Reading the interface between a minibinder and a Fusarium CENP-V/GFA domain protein

The starting design is a 65-residue minibinder with four helices, set against a CENP-V/GFA domain-containing protein from Fusarium. All the structures and outcomes here come from computation, not from experiment.

Target sequence: MSSDDTKNEGTYEAGCHCGYIGLSVTLSPPLPEYKVLDCNCSICRRGGYLLVYPTHKQLTWHNGSDKRVSRYQFNTKTRDHMFCPKCGASIGIDFEKKRPDNPLYGISVRQFNNIDLDSLQYEKFDGMHELEPAVDLSGKETDAKTGEPTASSV

Starting binder sequence: QRDLVAEMLRISARFDGTYSSEVRRAMMEEGGLSRDEFKAALLEAADRGISPAFTHAYLHADDYQ

A model of the two together, with the target as the first chain:
Amino acid sequence: MSSDDTKNEGTYEAGCHCGYIGLSVTLSPPLPEYKVLDCNCSICRRGGYLLVYPTHKQLTWHNGSDKRVSRYQFNTKTRDHMFCPKCGASIGIDFEKKRPDNPLYGISVRQFNNIDLDSLQYEKFDGMHELEPAVDLSGKETDAKTGEPTASSV
Amino acid sequence: QRDLVAEMLRISARFDGTYSSEVRRAMMEEGGLSRDEFKAALLEAADRGISPAFTHAYLHADDYQ
Repeated sequence: MSSDDTKNEGTYEAGCHCGYIGLSVTLSPPLPEYKVLDCNCSICRRGGYLLVYPTHKQLTWHNGSDKRVSRYQFNTKTRDHMFCPKCGASIGIDFEKKRPDNPLYGISVRQFNNIDLDSLQYEKFDGMHELEPAVDLSGKETDAKTGEPTASSV
Repeated sequence: QRDLVAEMLRISARFDGTYSSEVRRAMMEEGGLSRDEFKAALLEAADRGISPAFTHAYLHADDYQ
């Protein structure tokens, strides 16, 4: 049992639907005080991300799950979008390439076990209007006829 | 000395208490920050854990240029 009565934090078990990916996340402050980020940009909307930002030290992968996730990159390719290759569940984003000093994840609370998503506090981010459209989707996607990379839409 | 994160928080209160392009515009126009100085202020806000919106803005800074 954690002896965290003197600390303002919570630890949450999470994973994909099929059980292939599993992890524990520690947040300070705990939910629901920790505001969850809800961005409407093209990748966040499609992934259904509701993000919290643990450091790599605040996240423990279970059963080698860090090597089981599939990773997608686009545009600047500094963000690894992680998903389960078996059931497709969106896990989140690994920001180590963007910030190698004390790196962060962005983890979707949609994957947290036994949590009431309607009880949480959300902070909106208008990524559709604040972010430029992606210009390089070559996480290996190209136009089938030309071989050229395709742009994403908002 | 100037505390840019505290200034950014005060400005954000004028715009629903979160990050938006209005906060960026006000910091640059009223606060006199260059684009690079504003990106540095976002980095500091992210390091201090001010809010997820400012953390998200910093982590995607190269996507809104």

The binder's fourth helix makes most of the contacts. Its P52, T55, H56, A57 and L59 cover a largely hydrophobic patch that includes the target's L37, C39, Y53, F95, L104 and F125. Alongside, binder residues T18, Y19, S21 and R24 meet the target between E123 and E130. The binder's D47, D62 and D63 form salt bridges with the target's R99, K98 and R79, respectively. Every mutation is in the binder and is made on the best design so far.

The first variant is P52W/H56F. P52 rests on the target's K35, L37 and Y53, while H56 lies against L37, C39, Y53 and F125 and hydrogen bonds to Y53. After these mutations, the binder is predicted to hold the target more loosely than the starting design does. No reliable bound arrangement emerges. Tryptophan may crowd the site, and phenylalanine cannot make histidine's hydrogen bond, but the two effects cannot be separated.

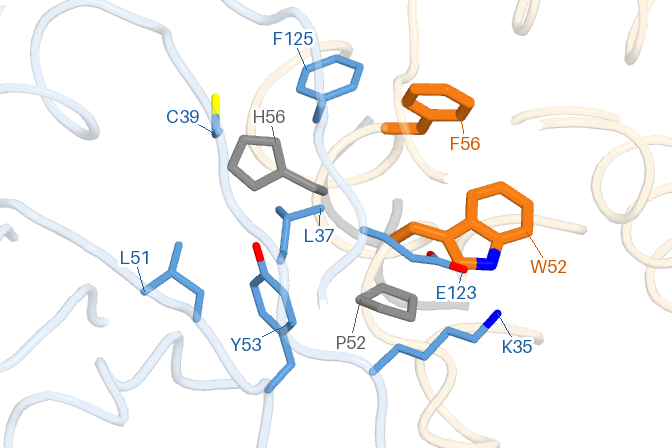
P52W/H56F near the target's L37, Y53 and F125, with old side chains in gray, new ones in orange and target residues in blue. In every panel, a dashed line is a polar contact in that particular model; the text goes by what most predictions agree on, which may be fewer bonds.

G49R changes a loop glycine that has no consistent contact with the target. Predicted affinity is retained. The arginine hydrogen bonds to the backbone of the target's Y53, but the backbone bond from binder A53 to target E123 disappears, so gain and loss may cancel.

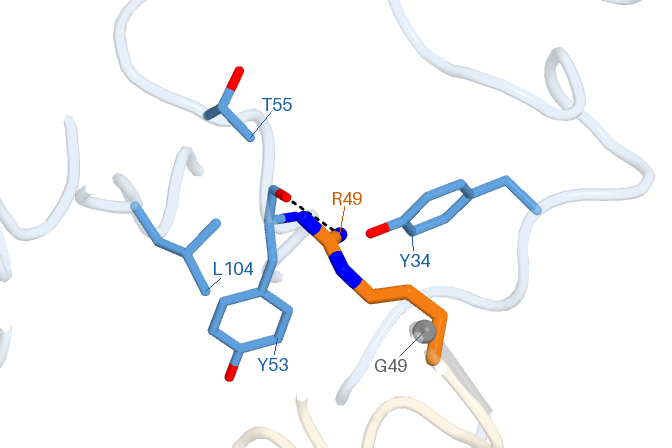
G49R with the target's Y34, Y53, T55 and L104.

A53K replaces that alanine, which both touches the target's E123 and bonds to it through the backbone. The computed call is that binding is flat. Lysine lies along the target's E123 and F125 without forming a salt bridge, and the hydrogen bonds from binder positions 18 and 53 to E123 are lost. Placing opposite charges close together does not guarantee that they pair.

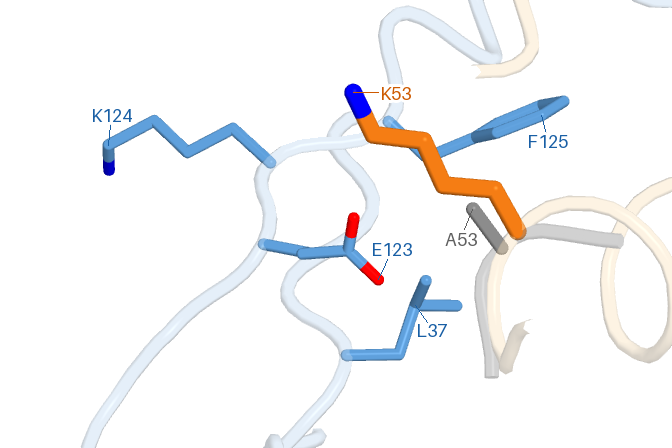
A53K beside the target's E123 and F125.

Q65G removes the binder's last side chain, which has no lasting contact with the target. With this mutation, the predicted verdict for binding is no change. The glycine forms backbone hydrogen bonds with the target's P133 and V135, and the binder's R24 switches its salt bridge from E130 to E132. The contacts seem to be rearranged for no net benefit.

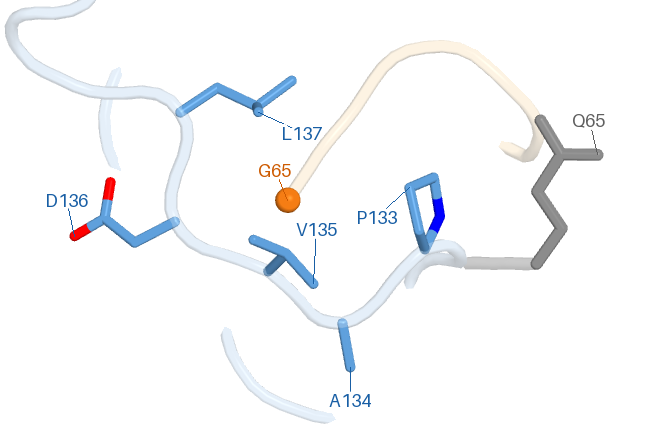
Q65G near the target's P133 and V135, with the old binder laid onto the new pose.

In D47W/T55L, the aspartate starts out paired with the target's R99 and the threonine sits against its Y53. This variant is expected to bind about as well as the starting design. Leucine reaches the target's L104 as well as Y53, while tryptophan gives up the salt bridge and only grazes N102. Extra hydrophobic contact may offset the lost charge pair.

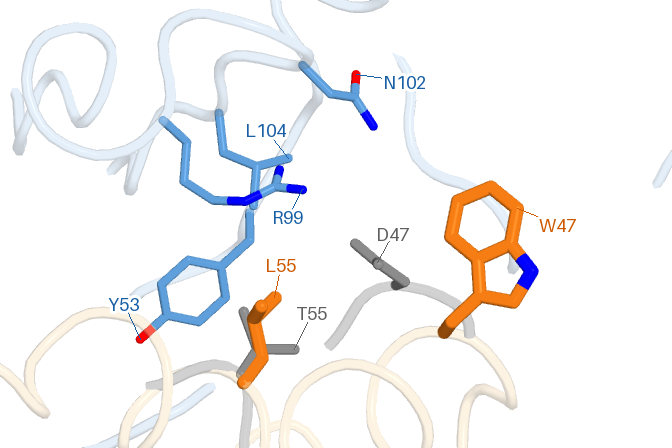
D47W/T55L with the target's Y53, R99, N102 and L104.

S20Y/Q65H alters a serine that just brushes the target's E130, together with the terminal glutamine, which has no regular partner. In the model, the binder holds on about as tightly as before. The new tyrosine covers the target's F125 and E130, but the binder's Y19 loses its contact with F125, so one ring may simply be standing in for another. The histidine hardly reaches the target's E132.

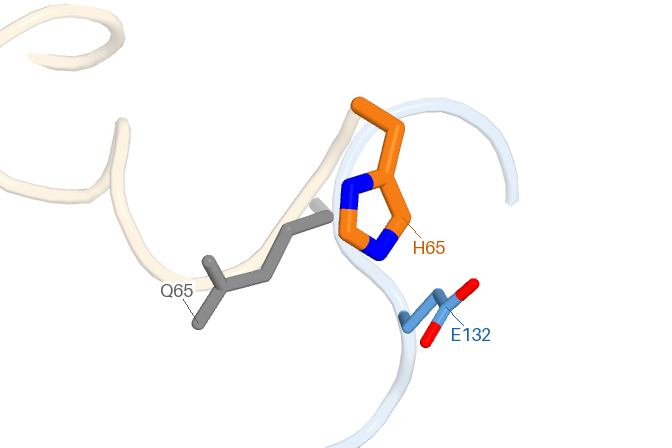
Q65H beside the target's E132.

A53N returns to the alanine that sits against the target's E123. Predicted affinity is diminished, and the variant has no dependable pose. Since lysine is tolerated here, size alone is an unlikely cause. Asparagine is less at home in a helix than alanine or lysine, and its polar group lies close to the backbone, where it may disturb the fit.

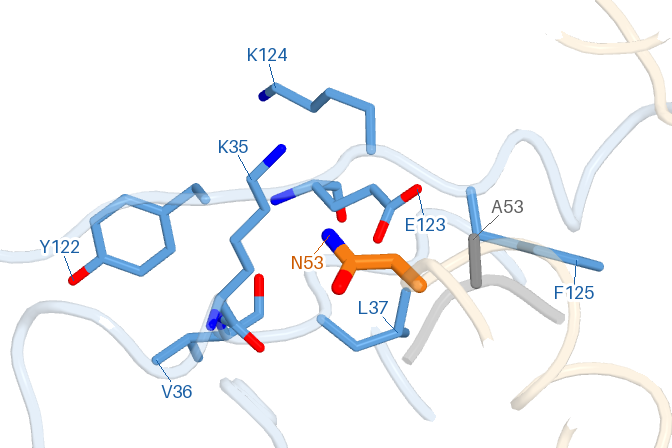
A53N laid onto the earlier design's pose, near the target's L37, E123 and F125.

T18S trims a methyl group from a threonine that touches and hydrogen bonds to the target's E123. The prediction is that binding stays level. Serine keeps the hydrogen bond and loses the packing, which suggests the methyl adds little.

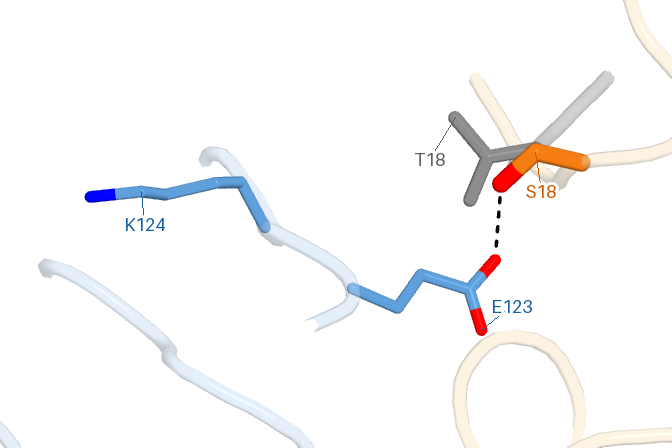
T18S with the target's E123 and K124.

Y19W enlarges the loop aromatic that lies on the target's F125 and E130. With it, the predicted verdict for binding is a large improvement, and this becomes the best design so far. Tryptophan keeps both contacts and hydrogen bonds to E130, while its backbone pairs with that of the target's K124 and D126. A few hydrogen bonds elsewhere are lost. The larger ring probably seats the loop where the two backbones can meet, which shows how a side chain can help beyond its own contacts.

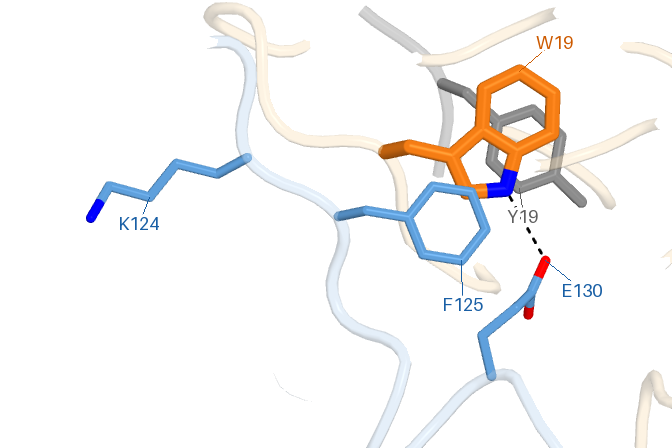
Y19W against the target's K124, F125 and E130.

R24I, made with W19 in place, replaces an arginine that rests on the target's E130 and forms a salt bridge with it. This variant is predicted to bind far worse. Isoleucine still touches E130 but cannot balance its charge, and the hydrogen bond from the binder's W19 to E130 also goes. The arginine probably holds the glutamate in position for the tryptophan.

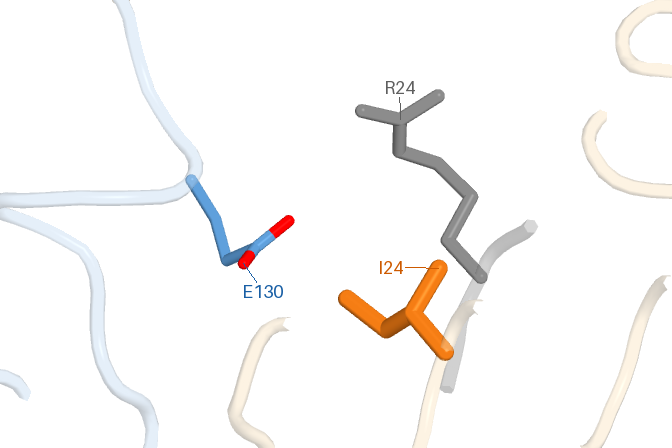
R24I beside the target's E130.

A61E puts a negative charge where alanine only skims the target's K98. Afterward, the binder is modelled to hold on about as tightly as the best design so far. The glutamate does form a salt bridge with K98, but such pairs often yield little when they must compete with water.

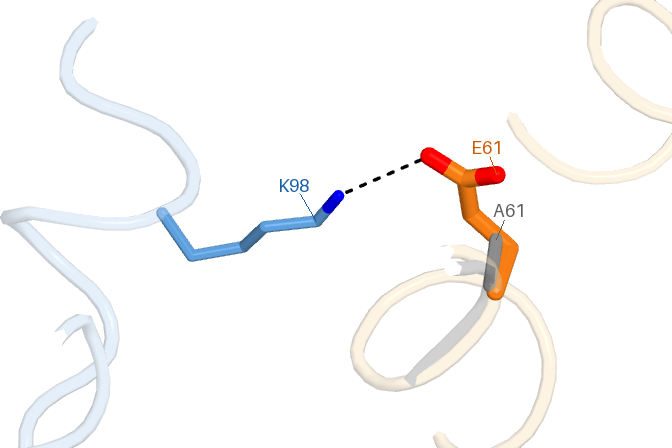
A61E with the target's K98.

S12L changes a serine in the first helix that has no persistent target contact. Predicted affinity is improved, and L12 joins W19 in the best design so far. Leucine makes only glancing contact with the target's E123, so the contacts do not explain the gain. It may steady the binder's own fold.

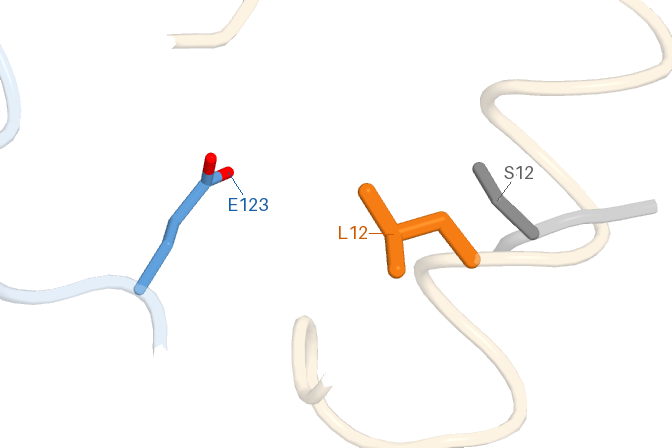
S12L near the target's E123.

In S21P/Y64F, the serine by now scarcely meets the target's E130, and the tyrosine lies on its E130 and L131. The computed call is that binding is up, and both mutations are carried forward. Proline packs against the target's H129 and E130, phenylalanine keeps the tyrosine's contacts, and the binder's D63 now touches L131. Proline may stiffen the start of the second helix, and a ring without a hydroxyl may suit the leucine, but neither mutation can be credited alone.

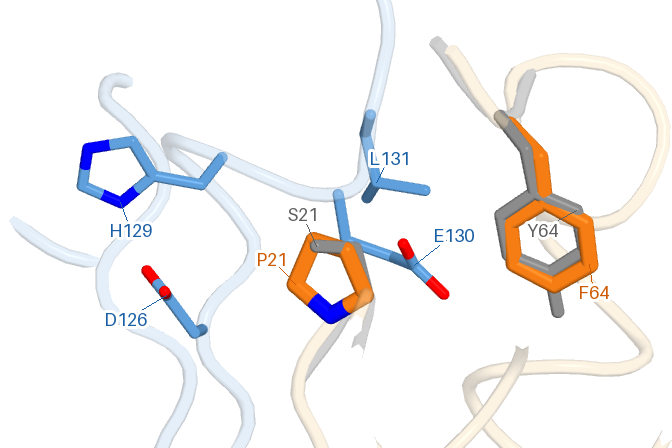
S21P/Y64F with the target's H129, E130 and L131.

S20T/G49R changes a serine in faint contact with the target's D126 and E130, along with the glycine that has no settled partner. The expected verdict for binding is no change. Threonine leans on D126, and arginine again bonds to the backbone of the target's Y53. Both contacts may be too peripheral to matter.

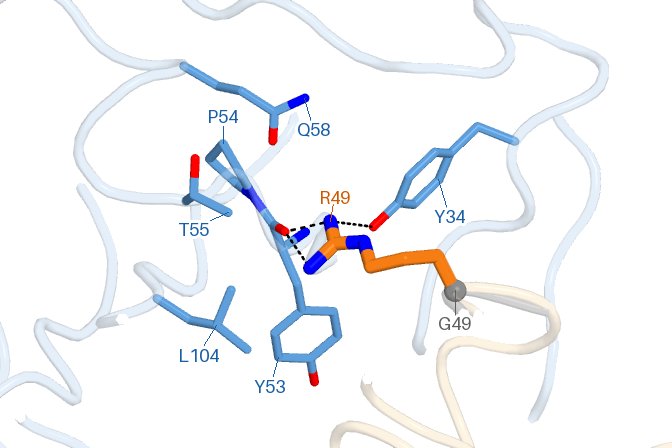
G49R near the target's Y53, P54 and T55.

G49R is next made alone on the best design so far, where the glycine still stands clear of the target. The variant is predicted to bind about the same. This time arginine only brushes the target's T55 and Q58. Its shifting partners suggest a mobile side chain with no particular site to fill.

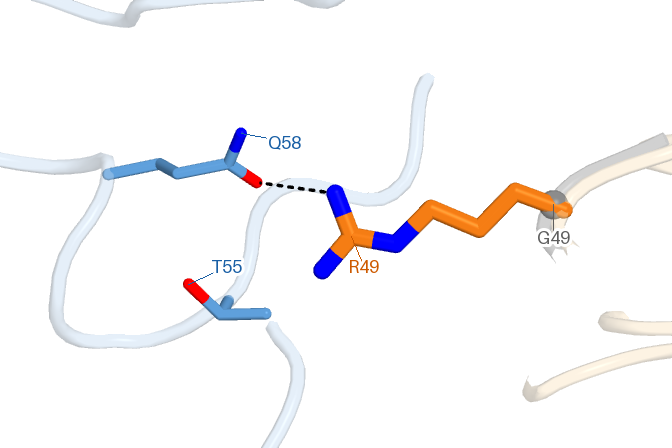
G49R with the target's T55 and Q58.

F64H swaps the ring lying on the target's E130 and L131 for a smaller, more polar one. The binder is then predicted to hold the target more loosely. Histidine moves to the target's E132, the binder's D63 loses its contact with L131 and its backbone bond to E132, and the binder's Q65 loses a bond to the backbone of H129. A larger hydrophobic ring, whether tyrosine or phenylalanine, seems to anchor the tail.

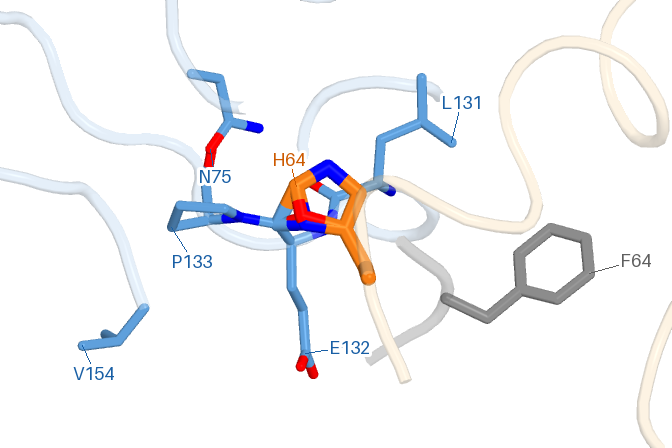
F64H near the target's L131 and E132, with the old binder laid onto the new pose.

S20T alone revisits the serine at the fringe of the target's D126 and E130. Computed affinity is retained. Threonine again rests on D126, apparently too small an addition to count.

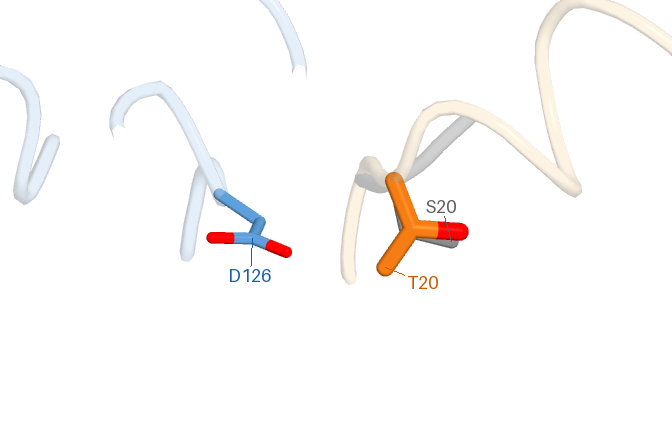
S20T beside the target's D126.

F38L/G49R changes a phenylalanine in the third helix and the loop glycine, neither of which has a stable contact with the target. The predicted call is that binding is sharply down, and no trustworthy pose is found. Because G49R alone is neutral on this same design, F38L is the likely cause. The phenylalanine may support the binder's core, and with it the shape of the binding face.

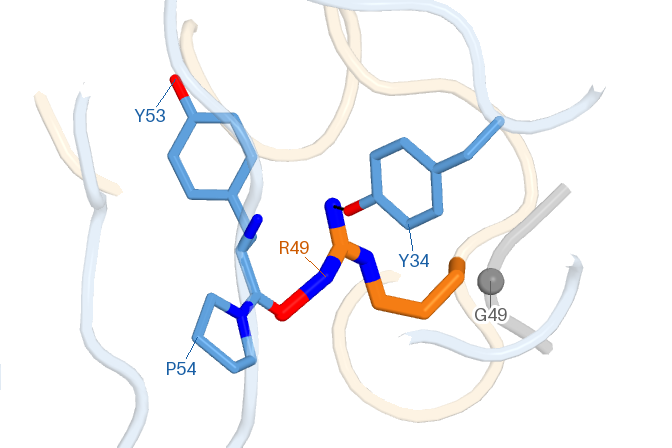
G49R near the target's Y34, Y53 and P54.

The best design overall carries S12L/Y19W/S21P/Y64F. It is predicted to bind far better than the starting design, and its interface is modelled with confidence.

Final binder sequence: QRDLVAEMLRILARFDGTWSPEVRRAMMEEGGLSRDEFKAALLEAADRGISPAFTHAYLHADDFQ

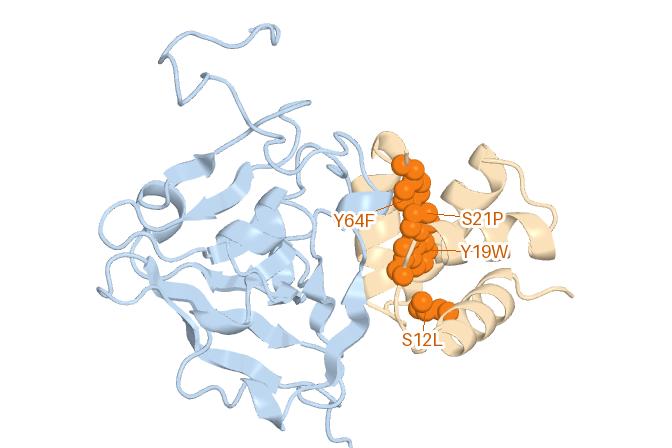
The final complex, with the target in pale blue, the binder in pale orange and the side chains that differ from the start as orange spheres.

The predictions favor a binder whose fourth helix covers the target's hydrophobic patch around L37, Y53 and F125, keeping P52 and H56 as a pair and a helix-friendly residue such as alanine at 53. They also favor a close hold on the target's stretch from K124 to E132. This calls for tryptophan at binder position 19, arginine at 24 to pair with the target's E130, and a hydrophobic ring at 64 against its L131, with F64 and P21 favored together. At the edge of the interface or beyond, leucine is preferred at 12 and phenylalanine at 38.

The changes to avoid, by these predictions, are P52W/H56F together, asparagine at 53, isoleucine at 24, histidine at 64 and probably leucine at 38. Extra contacts from binder positions 20, 49 and 61 bring no evident gain in predicted affinity.